Designing a minibinder against a bacterial ACT domain-containing protein

The target is a bacterial ACT domain-containing protein: MKVCRQLSVFLENKPGTLARVSDALAARGINIVAFSISDAVDHGVLRMVVSNPIQAAHLLGDGGMMVVESDVLALDLPNKPGALARLAEKLSKARVNIEYAYGTTGGTRGKAQVIFKVDHVERARKALGRK

The starting minibinder is: SEYPYVYEYYFEKRNGEYVYVRVYTAEKISEERLRKLVNLAMKELDADEVRVRITREGDPDFEPQELIFKRQ

Predicted structure:
Amino acid sequence: MKVCRQLSVFLENKPGTLARVSDALAARGINIVAFSISDAVDHGVLRMVVSNPIQAAHLLGDGGMMVVESDVLALDLPNKPGALARLAEKLSKARVNIEYAYGTTGGTRGKAQVIFKVDHVERARKALGRK
Amino acid sequence: SEYPYVYEYYFEKRNGEYVYVRVYTAEKISEERLRKLVNLAMKELDADEVRVRITREGDPDFEPQELIFKRQ
Repeated sequence: MKVCRQLSVFLENKPGTLARVSDALAARGINIVAFSISDAVDHGVLRMVVSNPIQAAHLLGDGGMMVVESDVLALDLPNKPGALARLAEKLSKARVNIEYAYGTTGGTRGKAQVIFKVDHVERARKALGRK
Repeated sequence: SEYPYVYEYYFEKRNGEYVYVRVYTAEKISEERLRKLVNLAMKELDADEVRVRITREGDPDFEPQELIFKRQ
């Protein structure tokens, strides 16, 4: 389990905006480890974990985008029935809410790396057995 | 030849932390679109209020504008 920095980028819902973000990051050699797009009527929120979050935030901000940072958890989740339920129960007992989650392109055989946004990162770390 | 607009966002999170964001744009954002943008950002940051200061860098004739948005 690892704490990562997430970038949230607020995008207008028009053609080409996501491609422009992806191209800008690729031009600087910044890898997108995980992403999720959450849609609203006029704007979307692109959430990302990237290889160089400081450079990415600077680059996208210089491009006229609002970018905000958050802490998220990166976990290896067994790809088996009940794995998510057991994790959710541990966090619930610790009074930690999972606000959202999204997958990555990474992982090992039999496990998927998943990004979790929680309301209380340090409490989650303790509940999951890391210090 | 043209002066960029500067948007400065001062978010206050529910936990008492402050977040500052500065964005340069070539075109002014309409108040309607700005409201929608900041509502998403406030939700993402768990912030109840944002103060937005709008200036135009290097344009002495532009009157600075300040807007306050509260979470809906």

All structures and effects on binding described here are computer predictions, not measurements.

What happens when the binder takes F to W at position 11, R to Q at 33, K to H at 36 and A to I at 41? Computed binding goes down sharply, and the starting design remains the current lead. Originally, binder F11 rests on target M66, binder A41 meets target F10, and binder K36 forms a salt bridge with target D42. The variant cannot be placed reliably on the target, and no single substitution can be blamed.

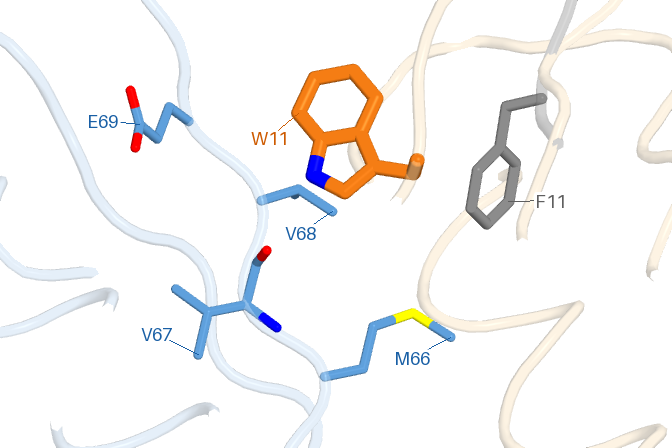
F to W at position 11, overlaid on the earlier pose near target M66, V67, V68 and E69, with the old side chain gray, the new one orange and target residues blue. Throughout, dashed lines are the polar contacts of just the one model drawn; the text follows the consensus of the predictions, so the two can differ.

What does V to T at position 21 do? It is predicted to improve binding and is carried forward. Valine, on the binder's second strand, only grazes target M66, V67 and V68. Threonine is similar in size but has a hydroxyl group, and its hydrogen bond to the backbone of target V67 probably explains the gain. Binder F11 also reaches target V68, and binder Y24 adds a backbone hydrogen bond with target G61.

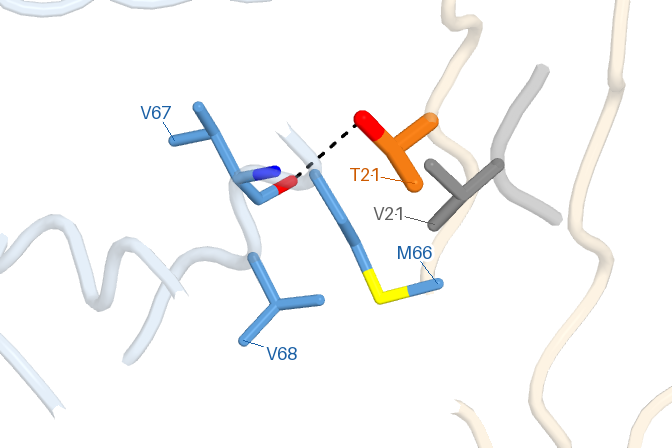
V to T at position 21, beside target M66, V67 and V68.

How does a variant fare with F to L at position 11, T to D at 25, A to K at 41 and E to L at 44? It scores far below the current lead, and its placement is uncertain. Leucine cannot reproduce the bonds that binder E44 makes to target S8 and R47, which may contribute, although the other substitutions could matter too.

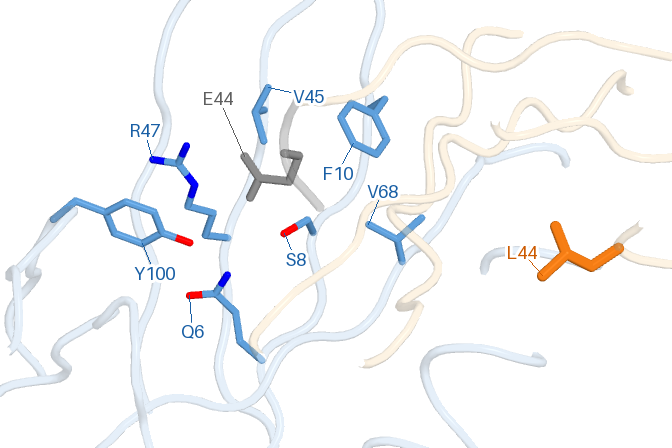
E to L at position 44, overlaid on the earlier pose near target S8, F10, R47 and Y100.

What about Y to R at position 24? Computed binding goes up, making this variant the current lead. Like tyrosine, arginine on the second strand lies against target D62 and forms backbone hydrogen bonds with target G61 and G64. Its positive charge adds a salt bridge to D62, and binder R22 now pairs with that aspartate as well. This charge matching is the likely benefit.

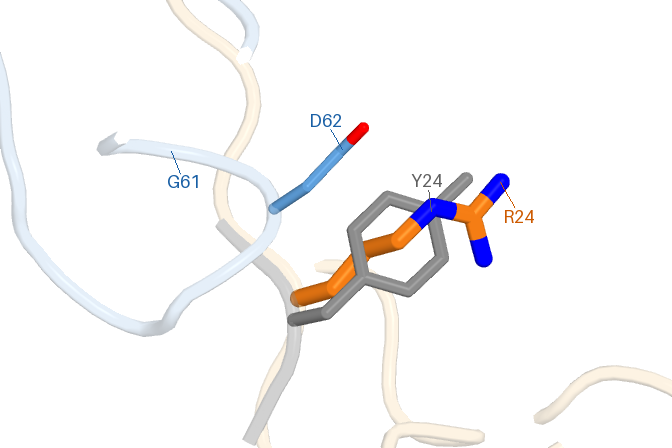
Y to R at position 24, with target G61 and D62.

Does R to K at position 22 make a difference? Predicted binding is about the same, so arginine stays. Lysine gives up the salt bridge to target D62 and merely brushes target G61. That bridge seems dispensable, perhaps because binder R24 still engages the aspartate.

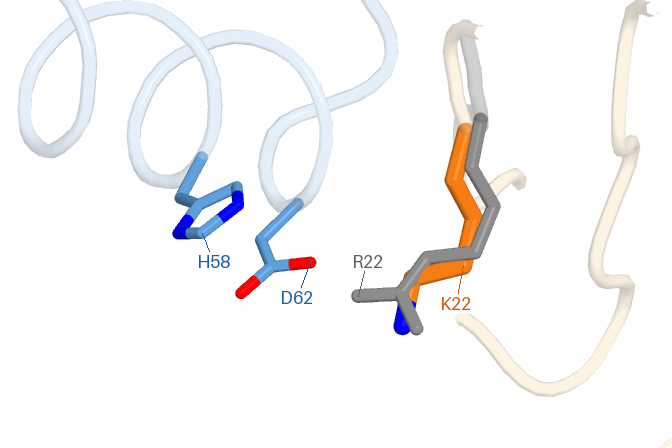
R to K at position 22, with target H58 and D62.

What follows from V to F at position 38, in the binder's helix? The substitution is predicted to weaken binding and is dropped. Phenylalanine presses on target M66, which valine hardly reaches, but binder F11 loses its own contact there, and binder L37 shifts from target F10 to H43. The ring may be crowding its neighbours.

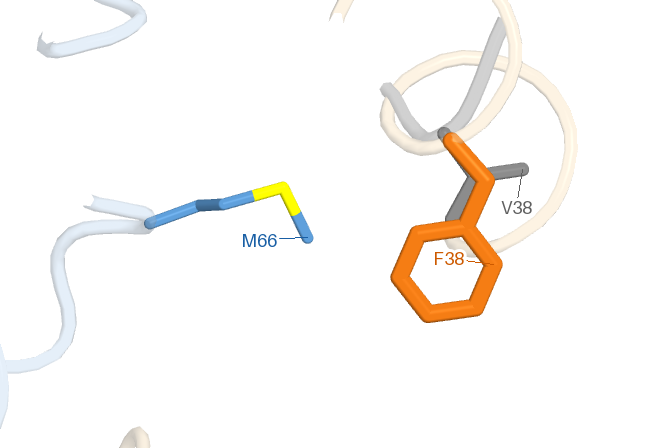
V to F at position 38, beside target M66.

And V to S at the same position? This variant scores about level with the current lead, which keeps valine. Serine makes no lasting contact with the target, while binder L37 trades target F10 and M66 for H43. Position 38 appears to accept a smaller side chain more readily than a bulky one.

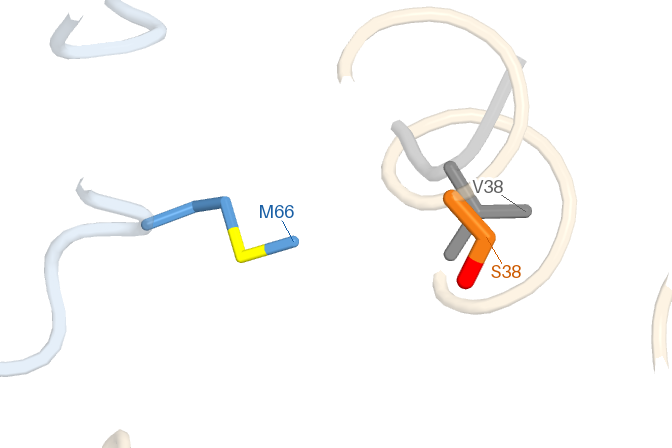
V to S at position 38, beside target M66.

What comes of combining F to Y at position 11, V to A at 23, R to K at 24 and E to A at 44? The set is predicted to impair binding severely and yields no dependable bound structure. In the current lead, binder V23 covers target G64, M65 and M66, while binder E44 bonds to target S8, R47 and Y100. Alanine would plausibly lose much of this, but the separate effects are unknown.

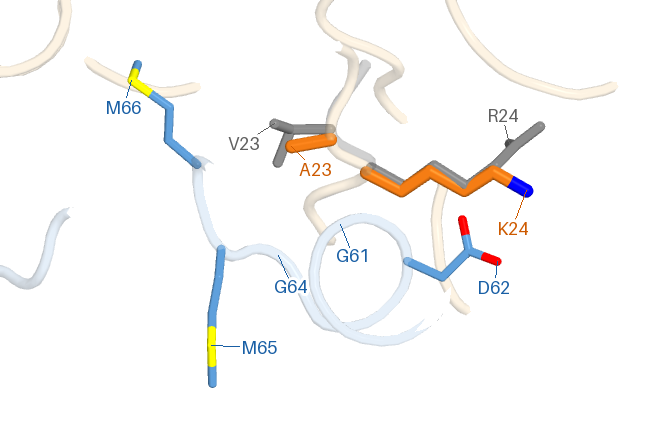
R to K at position 24 and V to A at 23, with target G61, D62, G64, M65 and M66.

What if the only substitution is E to Q at position 44? Computed binding goes down steeply, so glutamate is retained in the helix. Glutamine has nearly the same shape and still touches target F10, but it is neutral. The salt bridge with target R47 becomes a hydrogen bond, and the hydrogen bonds to target S8 and Y100 disappear. This points to an important role for the negative charge.

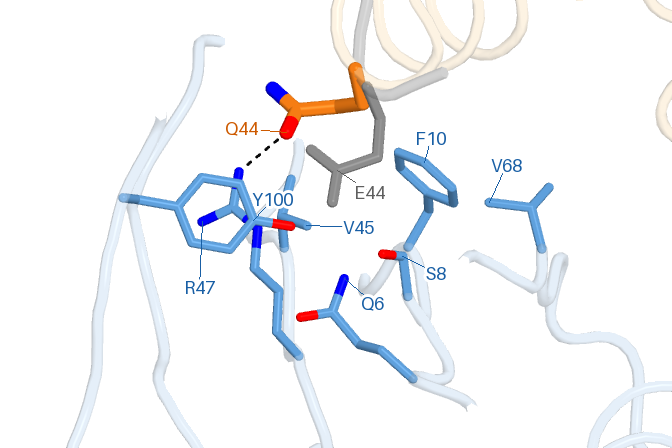
E to Q at position 44, with target S8, F10, R47 and Y100.

How does A to G at position 41 compare? Computed binding hardly moves, and alanine stays. Without the methyl group that sits against target F10, this helix position only skims target F10 and M66, suggesting that the small contact contributes little.

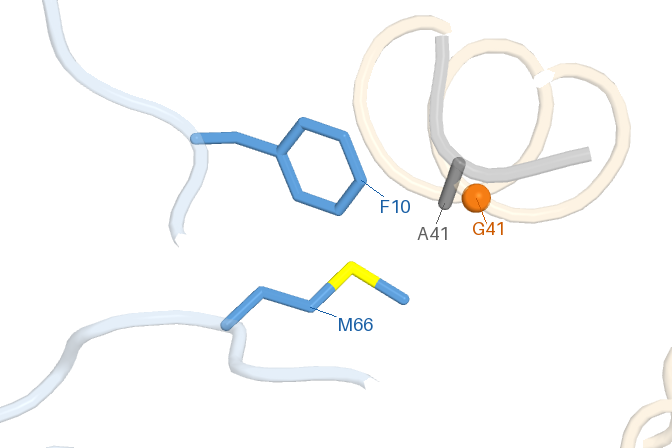
A to G at position 41, with target F10 and M66.

What is the effect of L to I at position 40? The variant scores much like the current lead and is not adopted. Both hydrophobic side chains reach from the helix to target F10 and H43. Isoleucine also touches target A40, with no evident benefit.

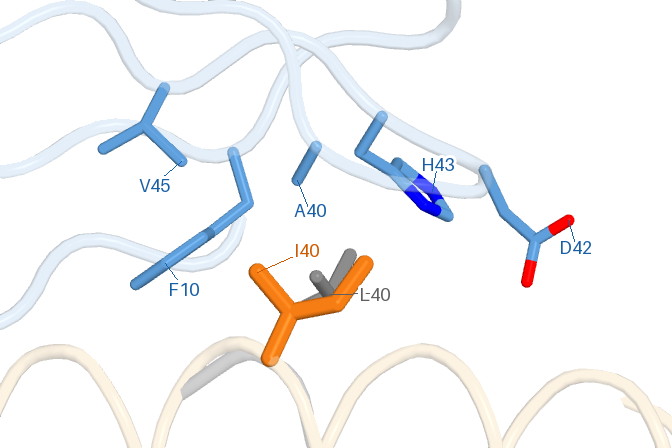
L to I at position 40, with target F10, A40 and H43.

How do R to P at position 22, R to N at 24, I to L at 29 and L to M at 40 work together? They are predicted to impair binding and are set aside. The salt bridges to target D62 vanish, although binder N24 hydrogen bonds to it and keeps the backbone pairing. Binder position 29, in a loop, stays off the target, and M40 preserves leucine's contacts. Lost charge pairing or proline's poor fit in a strand could be responsible.

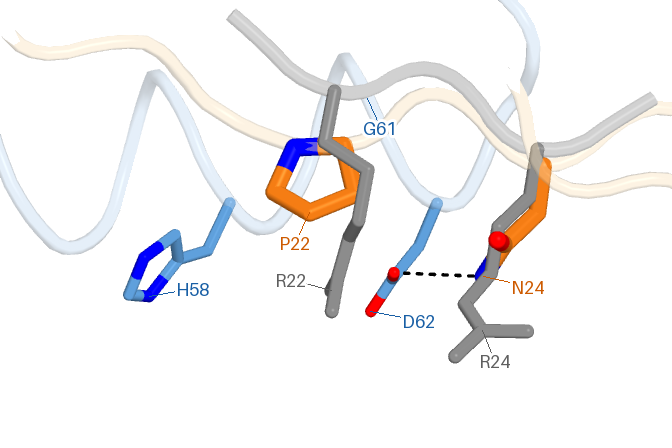
R to N at position 24 and R to P at 22, with target H58, G61 and D62.

Does K to L at position 36 change anything? Predicted binding is essentially unchanged, and lysine remains. Leucine loses the salt bridge to target D42 and makes only glancing contact with target D42 and H43, so this charge pair on the helix seems to matter little.

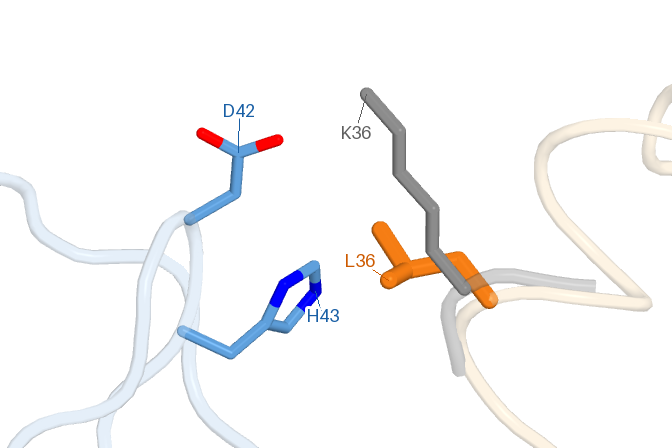
K to L at position 36, with target D42 and H43.

What results from F to W at position 11, V to K at 19, E to D at 44 and L to R at 45? The variant scores far below the current lead. Binder D44 keeps the bonds to target S8, R47 and Y100 but leaves target F10, and binder W11 holds target M66 without V68. Binder R45 gains a hydrogen bond to the backbone of target E69, while binder K19 has no stable partner. Meanwhile, the second strand loses its bonds from T21 to target V67, R22 to target D62 and R24 to target G61. The binder may be sitting differently, though the cause is not isolated.

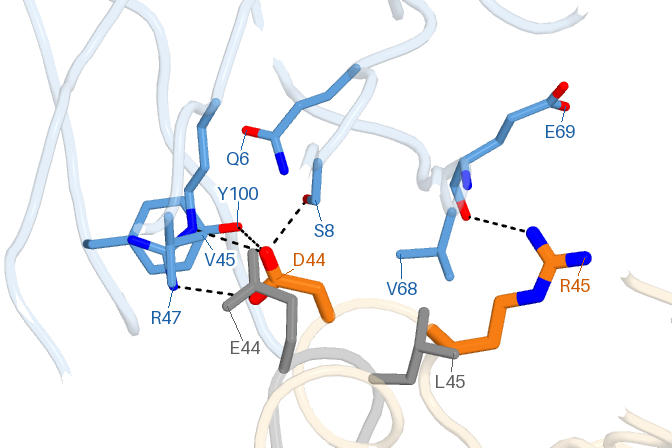
E to D at position 44 and L to R at 45, with target S8, R47, V68, E69 and Y100.

What does T to Y at position 21 bring? It is predicted to weaken binding greatly, so threonine stays. Tyrosine lies on target V68 and bonds to the backbone of target E69 instead of V67. Binder R24 loses its backbone bond with target G61, binder R22 its bridge to target D62, and binder F11 its contact with target V68. The long side chain probably disturbs the fit of the strand, so a hydroxyl group alone is not enough.

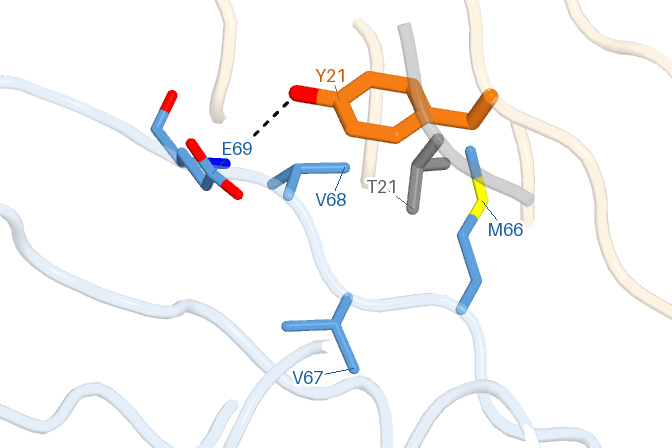
T to Y at position 21, with target M66, V67, V68 and E69.

What happens with Y to F at position 9, A to P at 26, R to E at 33 and L to M at 40? The combination is predicted to strengthen binding and becomes the current lead. Binder F9, on the first strand, still meets target M66, binder M40 still meets target F10 and H43, and loop position 26 stays off the interface. Unlike the arginine it replaces, binder E33 hydrogen bonds to target H43, though it also approaches the like-charged target E12. Elsewhere, binder Y3 gains target G63 and binder A41 gains target M66, while binder L37 leaves target F10 and M66. These mixed changes do not reveal which substitution helps.

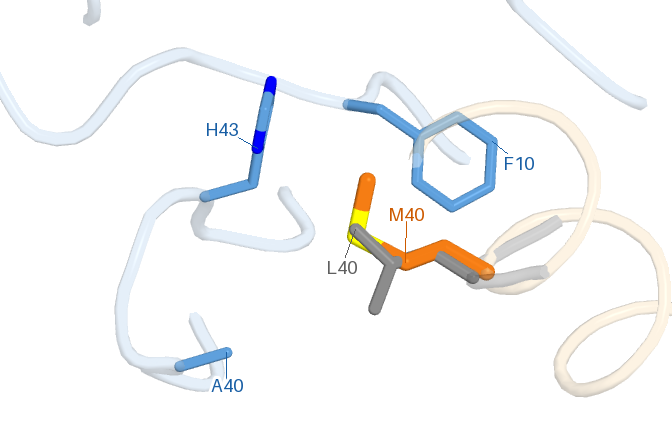
L to M at position 40, with target F10, A40 and H43.

This variant is the best overall, scoring far above the start and carrying F9, T21, R24, P26, E33 and M40: SEYPYVYEFYFEKRNGEYVYTRVRTPEKISEEELRKLVNMAMKELDADEVRVRITREGDPDFEPQELIFKRQ

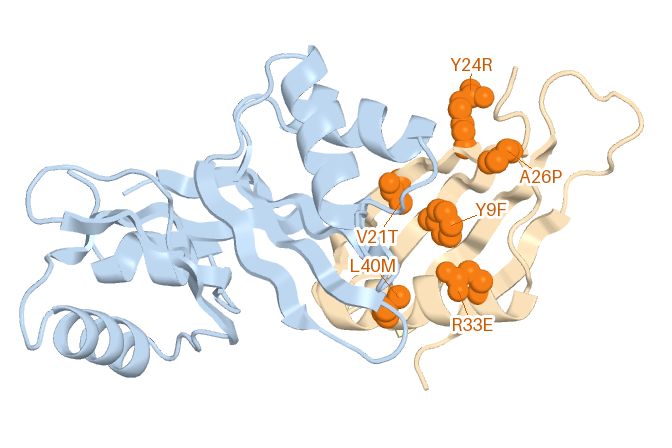
The final complex, with the target pale blue, the binder pale orange and side chains that differ from the start as orange spheres.

What does this target want from a binder? The predictions favor a strand that pairs with the target backbone at G61 and G64, with a small hydrogen-bonding threonine at binder position 21 for target V67 and a positive arginine at 24 for target D62. On the helix, they favor a negative glutamate at 44, facing target R47 and S8. Hydrophobic side chains complete the modelled interface, with binder positions 9, 11 and 23 around target M66, 11 and 45 on target V68, and 40 and 41 on target F10.

The predictions tolerate some variation at binder positions 22, 36, 40 and 41. They argue against neutralizing position 44 or placing a large ring at 21 or 38, where a new contact comes at the expense of existing ones.